# Mutating a nanobody against a bacterial pre-16S rRNA nuclease

A glutamate stood on a helix of the target, a putative bacterial pre-16S rRNA nuclease, placing a negative charge beside a strand rich in valine and leucine. A nanobody (VHH) was modelled against this surface and then mutated. The structures and the effects on binding were all computed, so they are plausible estimates and not measurements.

Target sequence: MSQKLERILGLDVGTKRIGVAISDPLRVFSREVGLVLRTSDESAYFEIKKICDEYGVLEIVVGVPYNDDGSVGSQAQNCIDFAKPLESFYKVSYYDERFSSQSAEELLRKEGKKYTKNKGLVDIKSACLILQDYLSSHTD

Starting nanobody: DVQLQESGGGLVQAGGSLRLSCAASGSIDDFLILGWWRQAPGKEREFVARINYGGFILLADSVKGRFTISIDSAENTLALQMNRLKPEDTAVYYCFAYDDDEYWGQGTQVTVSS

Residues were numbered sequentially along each chain, without antibody conventions. In the starting model, the binder's CDR2 lay across the target strand around L35 and the helix running through E47 and Y55. CDR1 and CDR3 met target L35 and L37 and the region around G120. Each mutant was made from, and compared with, the best design so far, called the reference.

## Y98F

For Y98F, predicted binding deteriorated relative to the starting design, which remained the reference. The CDR3 tyrosine had rested against target R17, L35 and L37. Phenylalanine kept both leucines but lost the arginine, suggesting that the hydroxyl suited the polar edge of this hydrophobic patch.

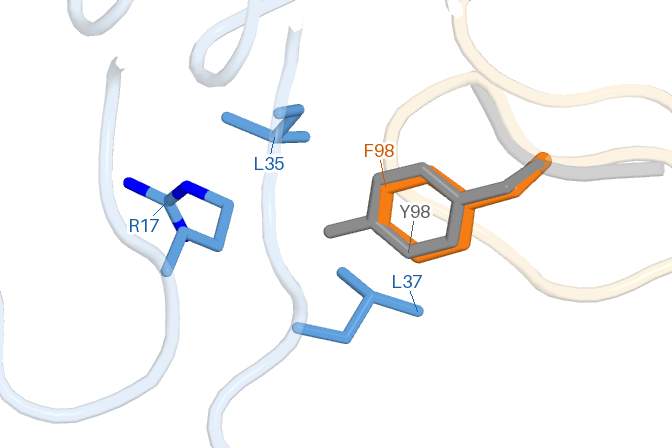
Y98F, with the old side chain in gray, the new one in orange, and target R17, L35 and L37 in blue. Only one of the repeated predictions is pictured each time, with dashes for its possible hydrogen bonds; the text follows the consensus of the predictions, so the two can differ.

## R50H/G54S

The predicted effect of R50H/G54S on binding, judged against the reference, was an improvement. In CDR2, R50 had formed a salt bridge with target E47 and a hydrogen bond to the backbone of target L35. Histidine made only a hydrogen bond to E47, and binder N52 gained one to the same glutamate.

Where glycine had made no steady contact, binder S54 lay against target V33 and hydrogen-bonded to it, including backbone to backbone, although binder F56 lost touch with that valine. Pairing with an exposed strand can hold a loop in register, but neither mutation was tested alone, so neither could be credited. Both were carried forward.

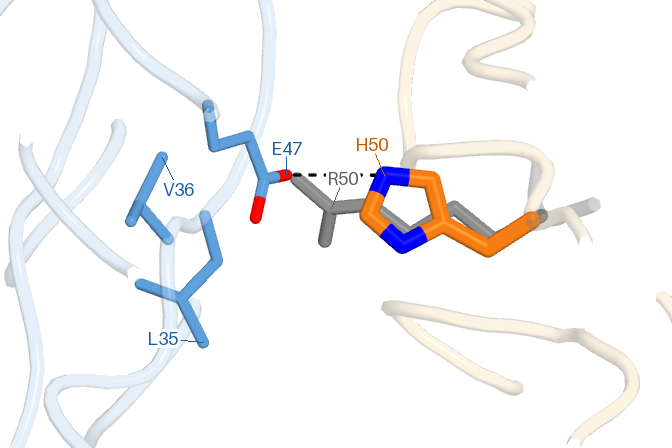
R50H with target L35, V36 and E47.

## Y53N

Y53N pushed predicted binding sharply downward. The CDR2 tyrosine had spanned target E32, L121 and I124, whereas asparagine only grazed L121. Binder N52 also lost its contacts with target G34, L35 and E47. A new hydrogen bond from N52 to the target V33 backbone and a salt bridge from binder D101 to target K117 apparently could not compensate. Tyrosine was retained.

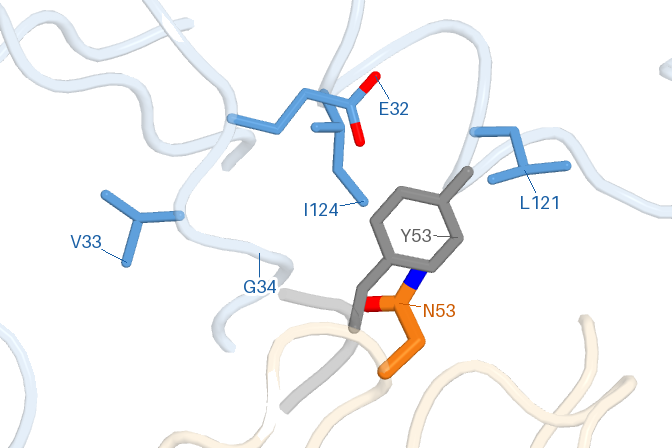
Y53N with target E32, V33, G34, L121 and I124.

## Y53W

With Y53W, modelled binding weakened relative to the reference. Of the tyrosine's three target partners, tryptophan kept only L121. Binder F56 regained target V33, but binder H50 and N52 lost their hydrogen bonds to target E47, and binder S54 lost its backbone pairing. The larger ring probably displaced the loop, and it was not kept.

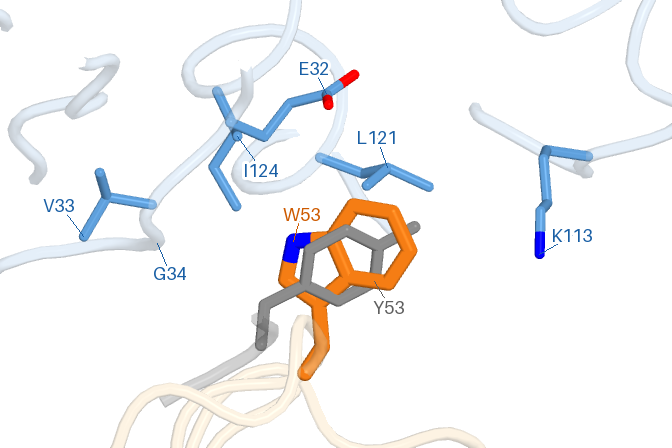
Y53W with target E32, K113, L121 and I124.

## Y98Q

The computed effect of Y98Q on binding was a large reduction, and the reference stood. Glutamine retained a polar tip but removed the ring that had covered target R17, L35 and L37. The mutant could not be placed reliably on the target, so lost packing was only a likely explanation.

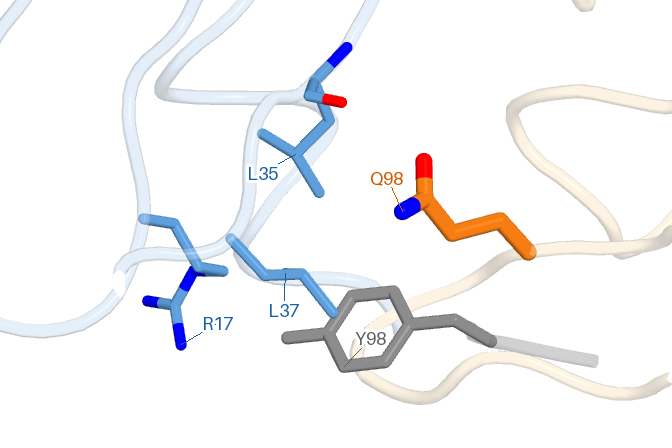
Y98Q with target R17, L35 and L37.

## L58G

L58G drove expected binding far below that of the reference and was discarded. The CDR2 leucine had leaned on target E47 and K50, whose charged tips sit on hydrocarbon stems. No dependable binding geometry emerged with glycine, which presumably left those stems uncovered and may have loosened the binder's backbone.

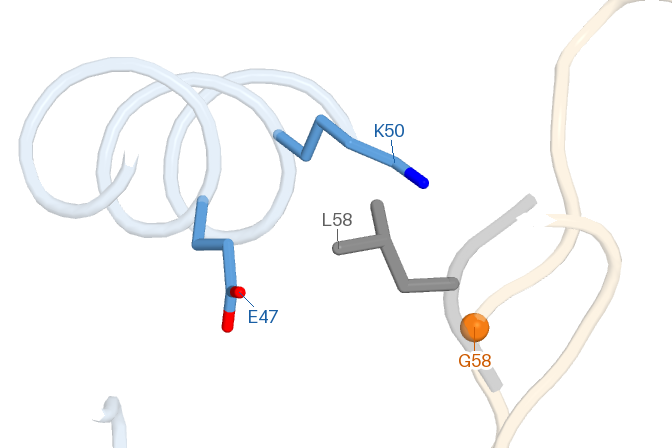
L58G with target E47 and K50.

## F56H

For F56H, predicted binding deteriorated greatly. In CDR2, F56 had nestled against I51, E54 and Y55 of the target helix. Histidine touched target V33 and Y55 and hydrogen-bonded to E54, but no longer reached I51. Binder N52 lost its bonds to target L35 and E47, and binder S54 its backbone pairing. A polar bond seemed a poor exchange for hydrophobic contact here, and phenylalanine stayed.

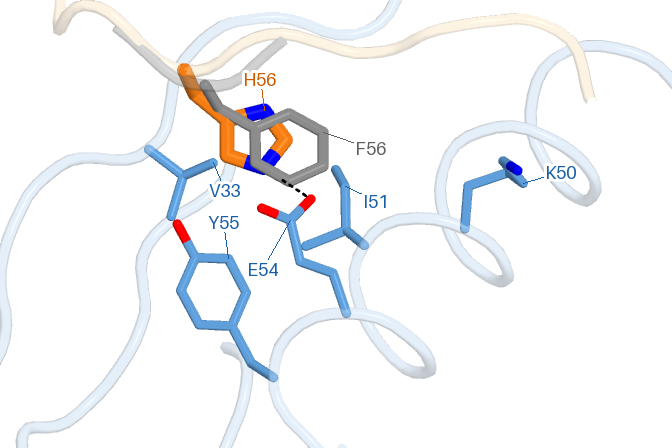
F56H with target V33, I51, E54 and Y55.

## F56E

The effect of F56E, judged against the reference, was a large drop in predicted binding. The modelled complex was too uncertain to assign contacts. Glutamate would have replaced the ring beside target I51 and Y55 with a negative charge near target E54, plausibly adding repulsion to lost packing. The mutation was dropped.

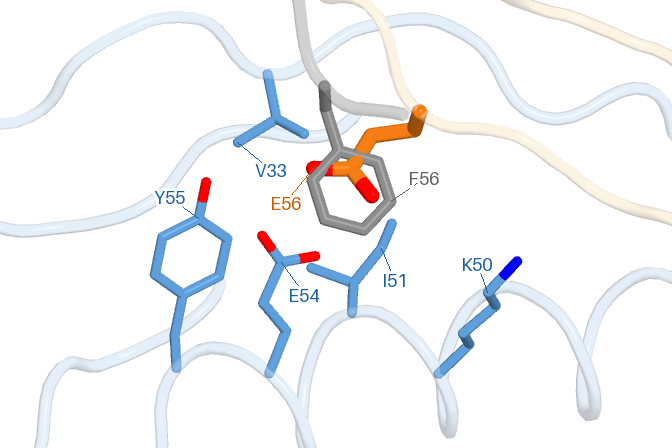
F56E with target V33, I51, E54 and Y55.

## F56K

F56K sent predicted binding steeply downward and was also set aside. Lysine could in principle have paired with target E54, yet no trustworthy arrangement was found. Since both signs of charge fared badly, the likelier problem was losing the ring and burying a charge against target I51 and Y55.

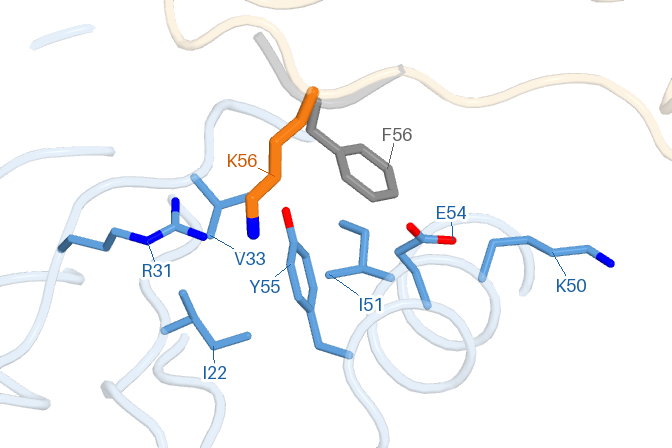
F56K laid onto the earlier design's pose, with target V33, K50, I51, E54 and Y55.

## I33R/S54R

With I33R/S54R, computed binding fell far short of the reference, and neither mutation was kept. Binder I33, in CDR1, had covered target L35 and L37, while binder S54 had paired with target V33. Long, charged arginines may have fitted poorly against this nonpolar strand, but their contacts were unresolved and their effects could not be separated.

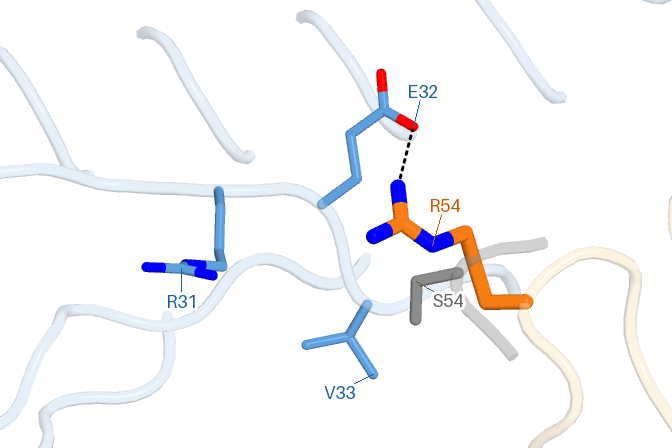
S54R with target R31, E32 and V33.

## L32P

The predicted effect of L32P on binding was a severe reduction. The CDR1 leucine had lain against target G120, where the absence of a side chain allows close approach. Proline restricts the backbone and lacks an amide hydrogen, so it may have reshaped the loop, though no reliable complex was available to show this. Leucine remained.

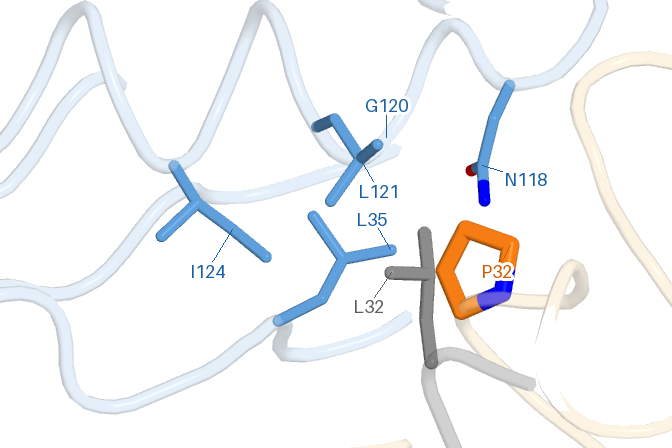
L32P with target L35, N118, G120, L121 and I124.

## L58I

L58I pushed predicted binding upward. Isoleucine preserved the leucine's contacts with target E47 and K50. Elsewhere, binder framework residue F47 gained contact with target F46, while binder N52 lost its hydrogen bond to target E47. Branching nearer the backbone may have adjusted the fit against the helix and let the two phenyl rings meet. This mutant became the reference.

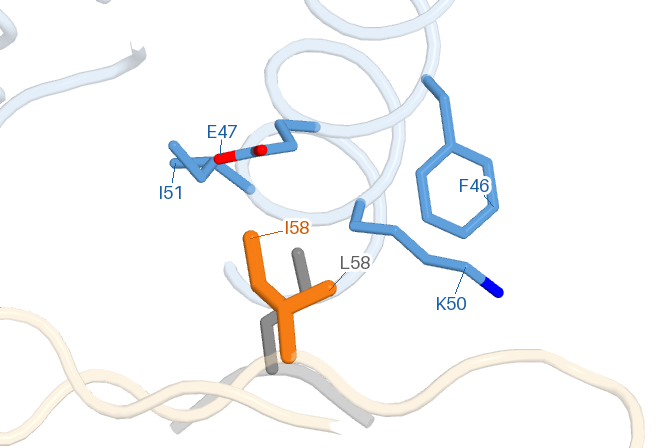
L58I with target F46, E47, K50 and I51.

## Y53K/F96I

For Y53K/F96I, expected binding deteriorated sharply, and the pair was rejected. In the reference, binder Y53 hydrogen-bonded to target E32 and touched G34, L121 and I124, while F96 in CDR3 met target L37. The mutant's placement was uncertain. Removing two rings probably cost hydrophobic contact, but the share of each mutation was unknown.

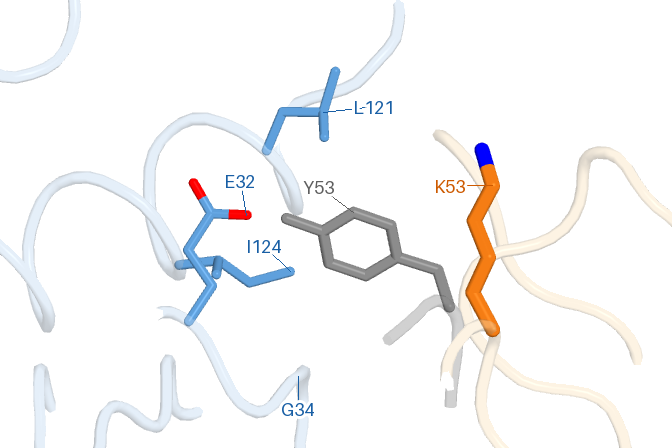
Y53K with target E32, G34, L121 and I124.

## F56R

The modelled effect of F56R on binding was a large reduction, leaving the reference unchanged. Arginine has a flat, charged end that might have stacked on target Y55 or paired with target E54, but no convincing complex formed in the model. The result strengthened the inference that the surface around target I51 preferred a nonpolar ring.

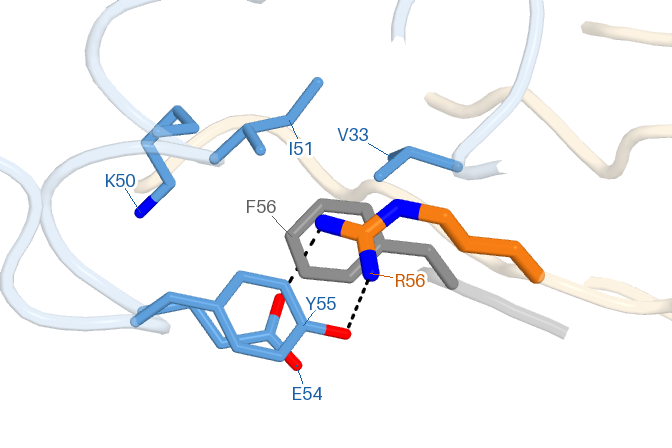
F56R with target V33, I51, E54 and Y55.

## N52K

N52K moved predicted binding upward. The CDR2 asparagine had touched target G34 and hydrogen-bonded to the backbone of target L35. Lysine gave up G34, kept the backbone bond and added a salt bridge with target E47. Its length and charge apparently let it link strand and helix, outweighing the loss of the hydrogen bond between binder Y53 and target E32. N52K joined the reference.

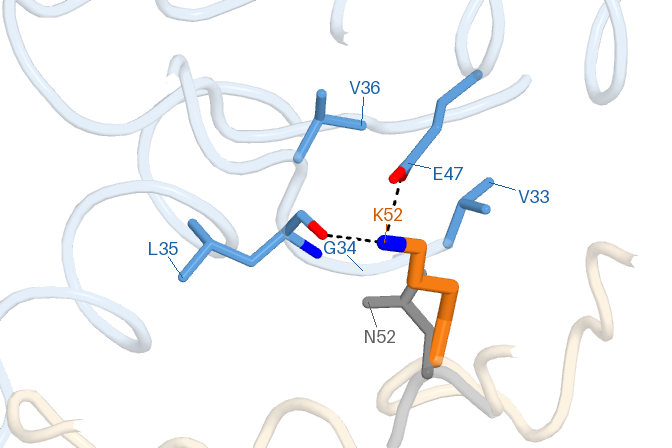
N52K with target V33, G34, L35, V36 and E47.

## F56M/Y98W

With F56M/Y98W, computed binding weakened greatly, and neither mutation was adopted. Methionine touched the same target residues as phenylalanine now did: V33, I51, E54 and Y55. Tryptophan kept target R17, L35 and L37 and added G120. Binder H50 lost its hydrogen bond to target E47, but the contacts otherwise did little to explain so large a decline or to assign it to either mutation.

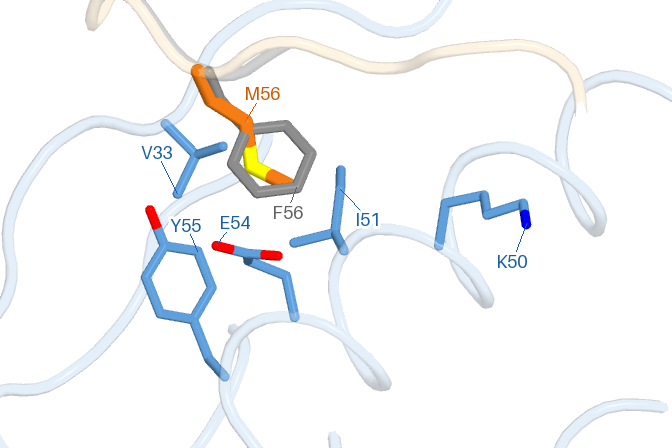
F56M with target V33, I51, E54 and Y55.

## Y98D

The effect of Y98D on predicted binding was a reduction, so tyrosine stayed. The short aspartate touched only target L37, losing L35 and R17, and formed no salt bridge with that arginine. Opposite charge thus seemed no substitute for the tyrosine's reach and broad face.

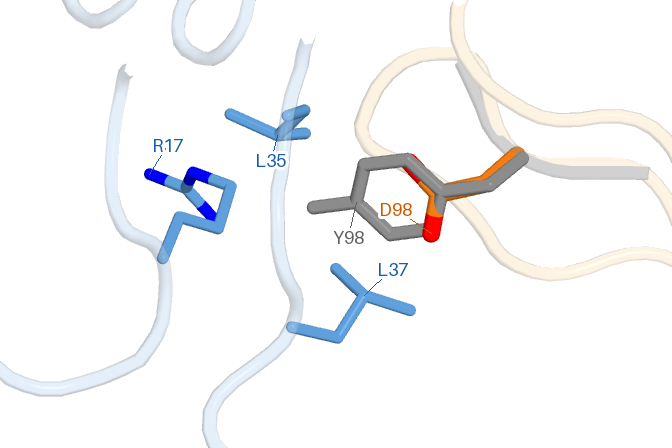
Y98D with target R17, L35 and L37.

## I33F

I33F pushed modelled binding far downward and was not retained. Phenylalanine met target L35 and L37 as the CDR1 isoleucine had, while binder H50 lost its hydrogen bond to target E47. The extra bulk may have shifted the interface, although the contacts did not fully account for the size of the loss.

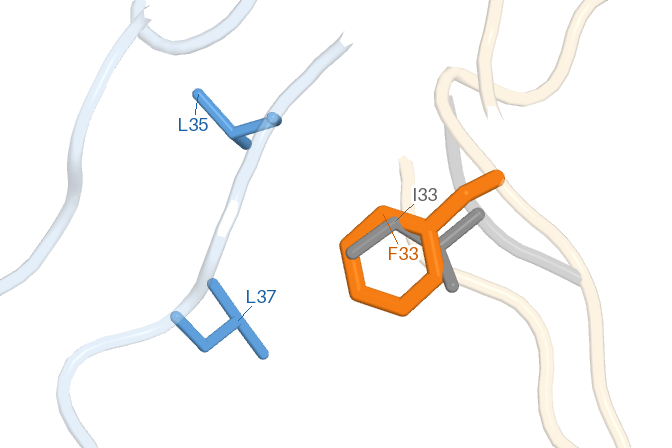
I33F with target L35 and L37.

## R50H/N52K/G54S/L58I

The best design combined R50H/N52K/G54S/L58I. It was predicted to bind far better than the starting nanobody, and its interface was modelled with confidence.

Final nanobody: DVQLQESGGGLVQAGGSLRLSCAASGSIDDFLILGWWRQAPGKEREFVAHIKYSGFIILADSVKGRFTISIDSAENTLALQMNRLKPEDTAVYYCFAYDDDEYWGQGTQVTVSS

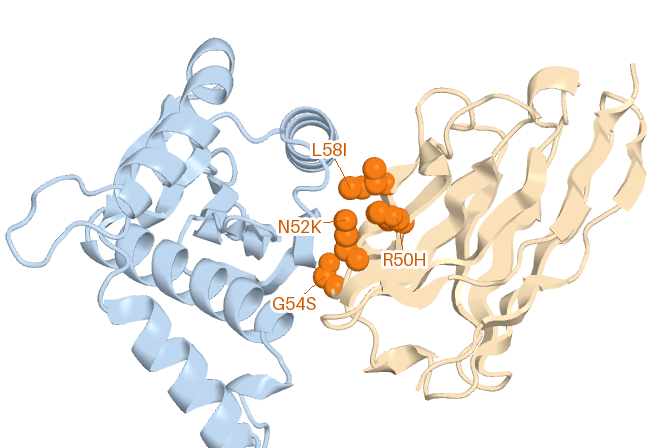
The final complex, with the target in pale blue, the binder in pale orange, and the side chains that differ from the start as orange spheres.

## What the target asked of a binder

The predictions favored a CDR2 that engaged the target's strand and helix together. Binder H50 and K52 offered a hydrogen bond and a positive charge to target E47, while K52 and the small, polar S54 bonded to the target backbone at L35 and V33. At binder position 58, isoleucine was preferred to leucine against target E47 and K50.

Around this polar centre, the predictions favored closely fitted hydrophobic side chains on the binder: phenylalanine at 56 against target I51 and Y55, tyrosine at 53 against target L121 and I124, and isoleucine at 33 with tyrosine at 98 over target L35 and L37.

They disfavored charged or polar replacements at binder position 56, smaller polar residues at 53 and 98, proline at 32 and glycine at 58. Added bulk at 33 or 53 and removal of the hydroxyl at 98 also lowered predicted binding, suggesting that hydrophobic character was not enough without a matching size and shape.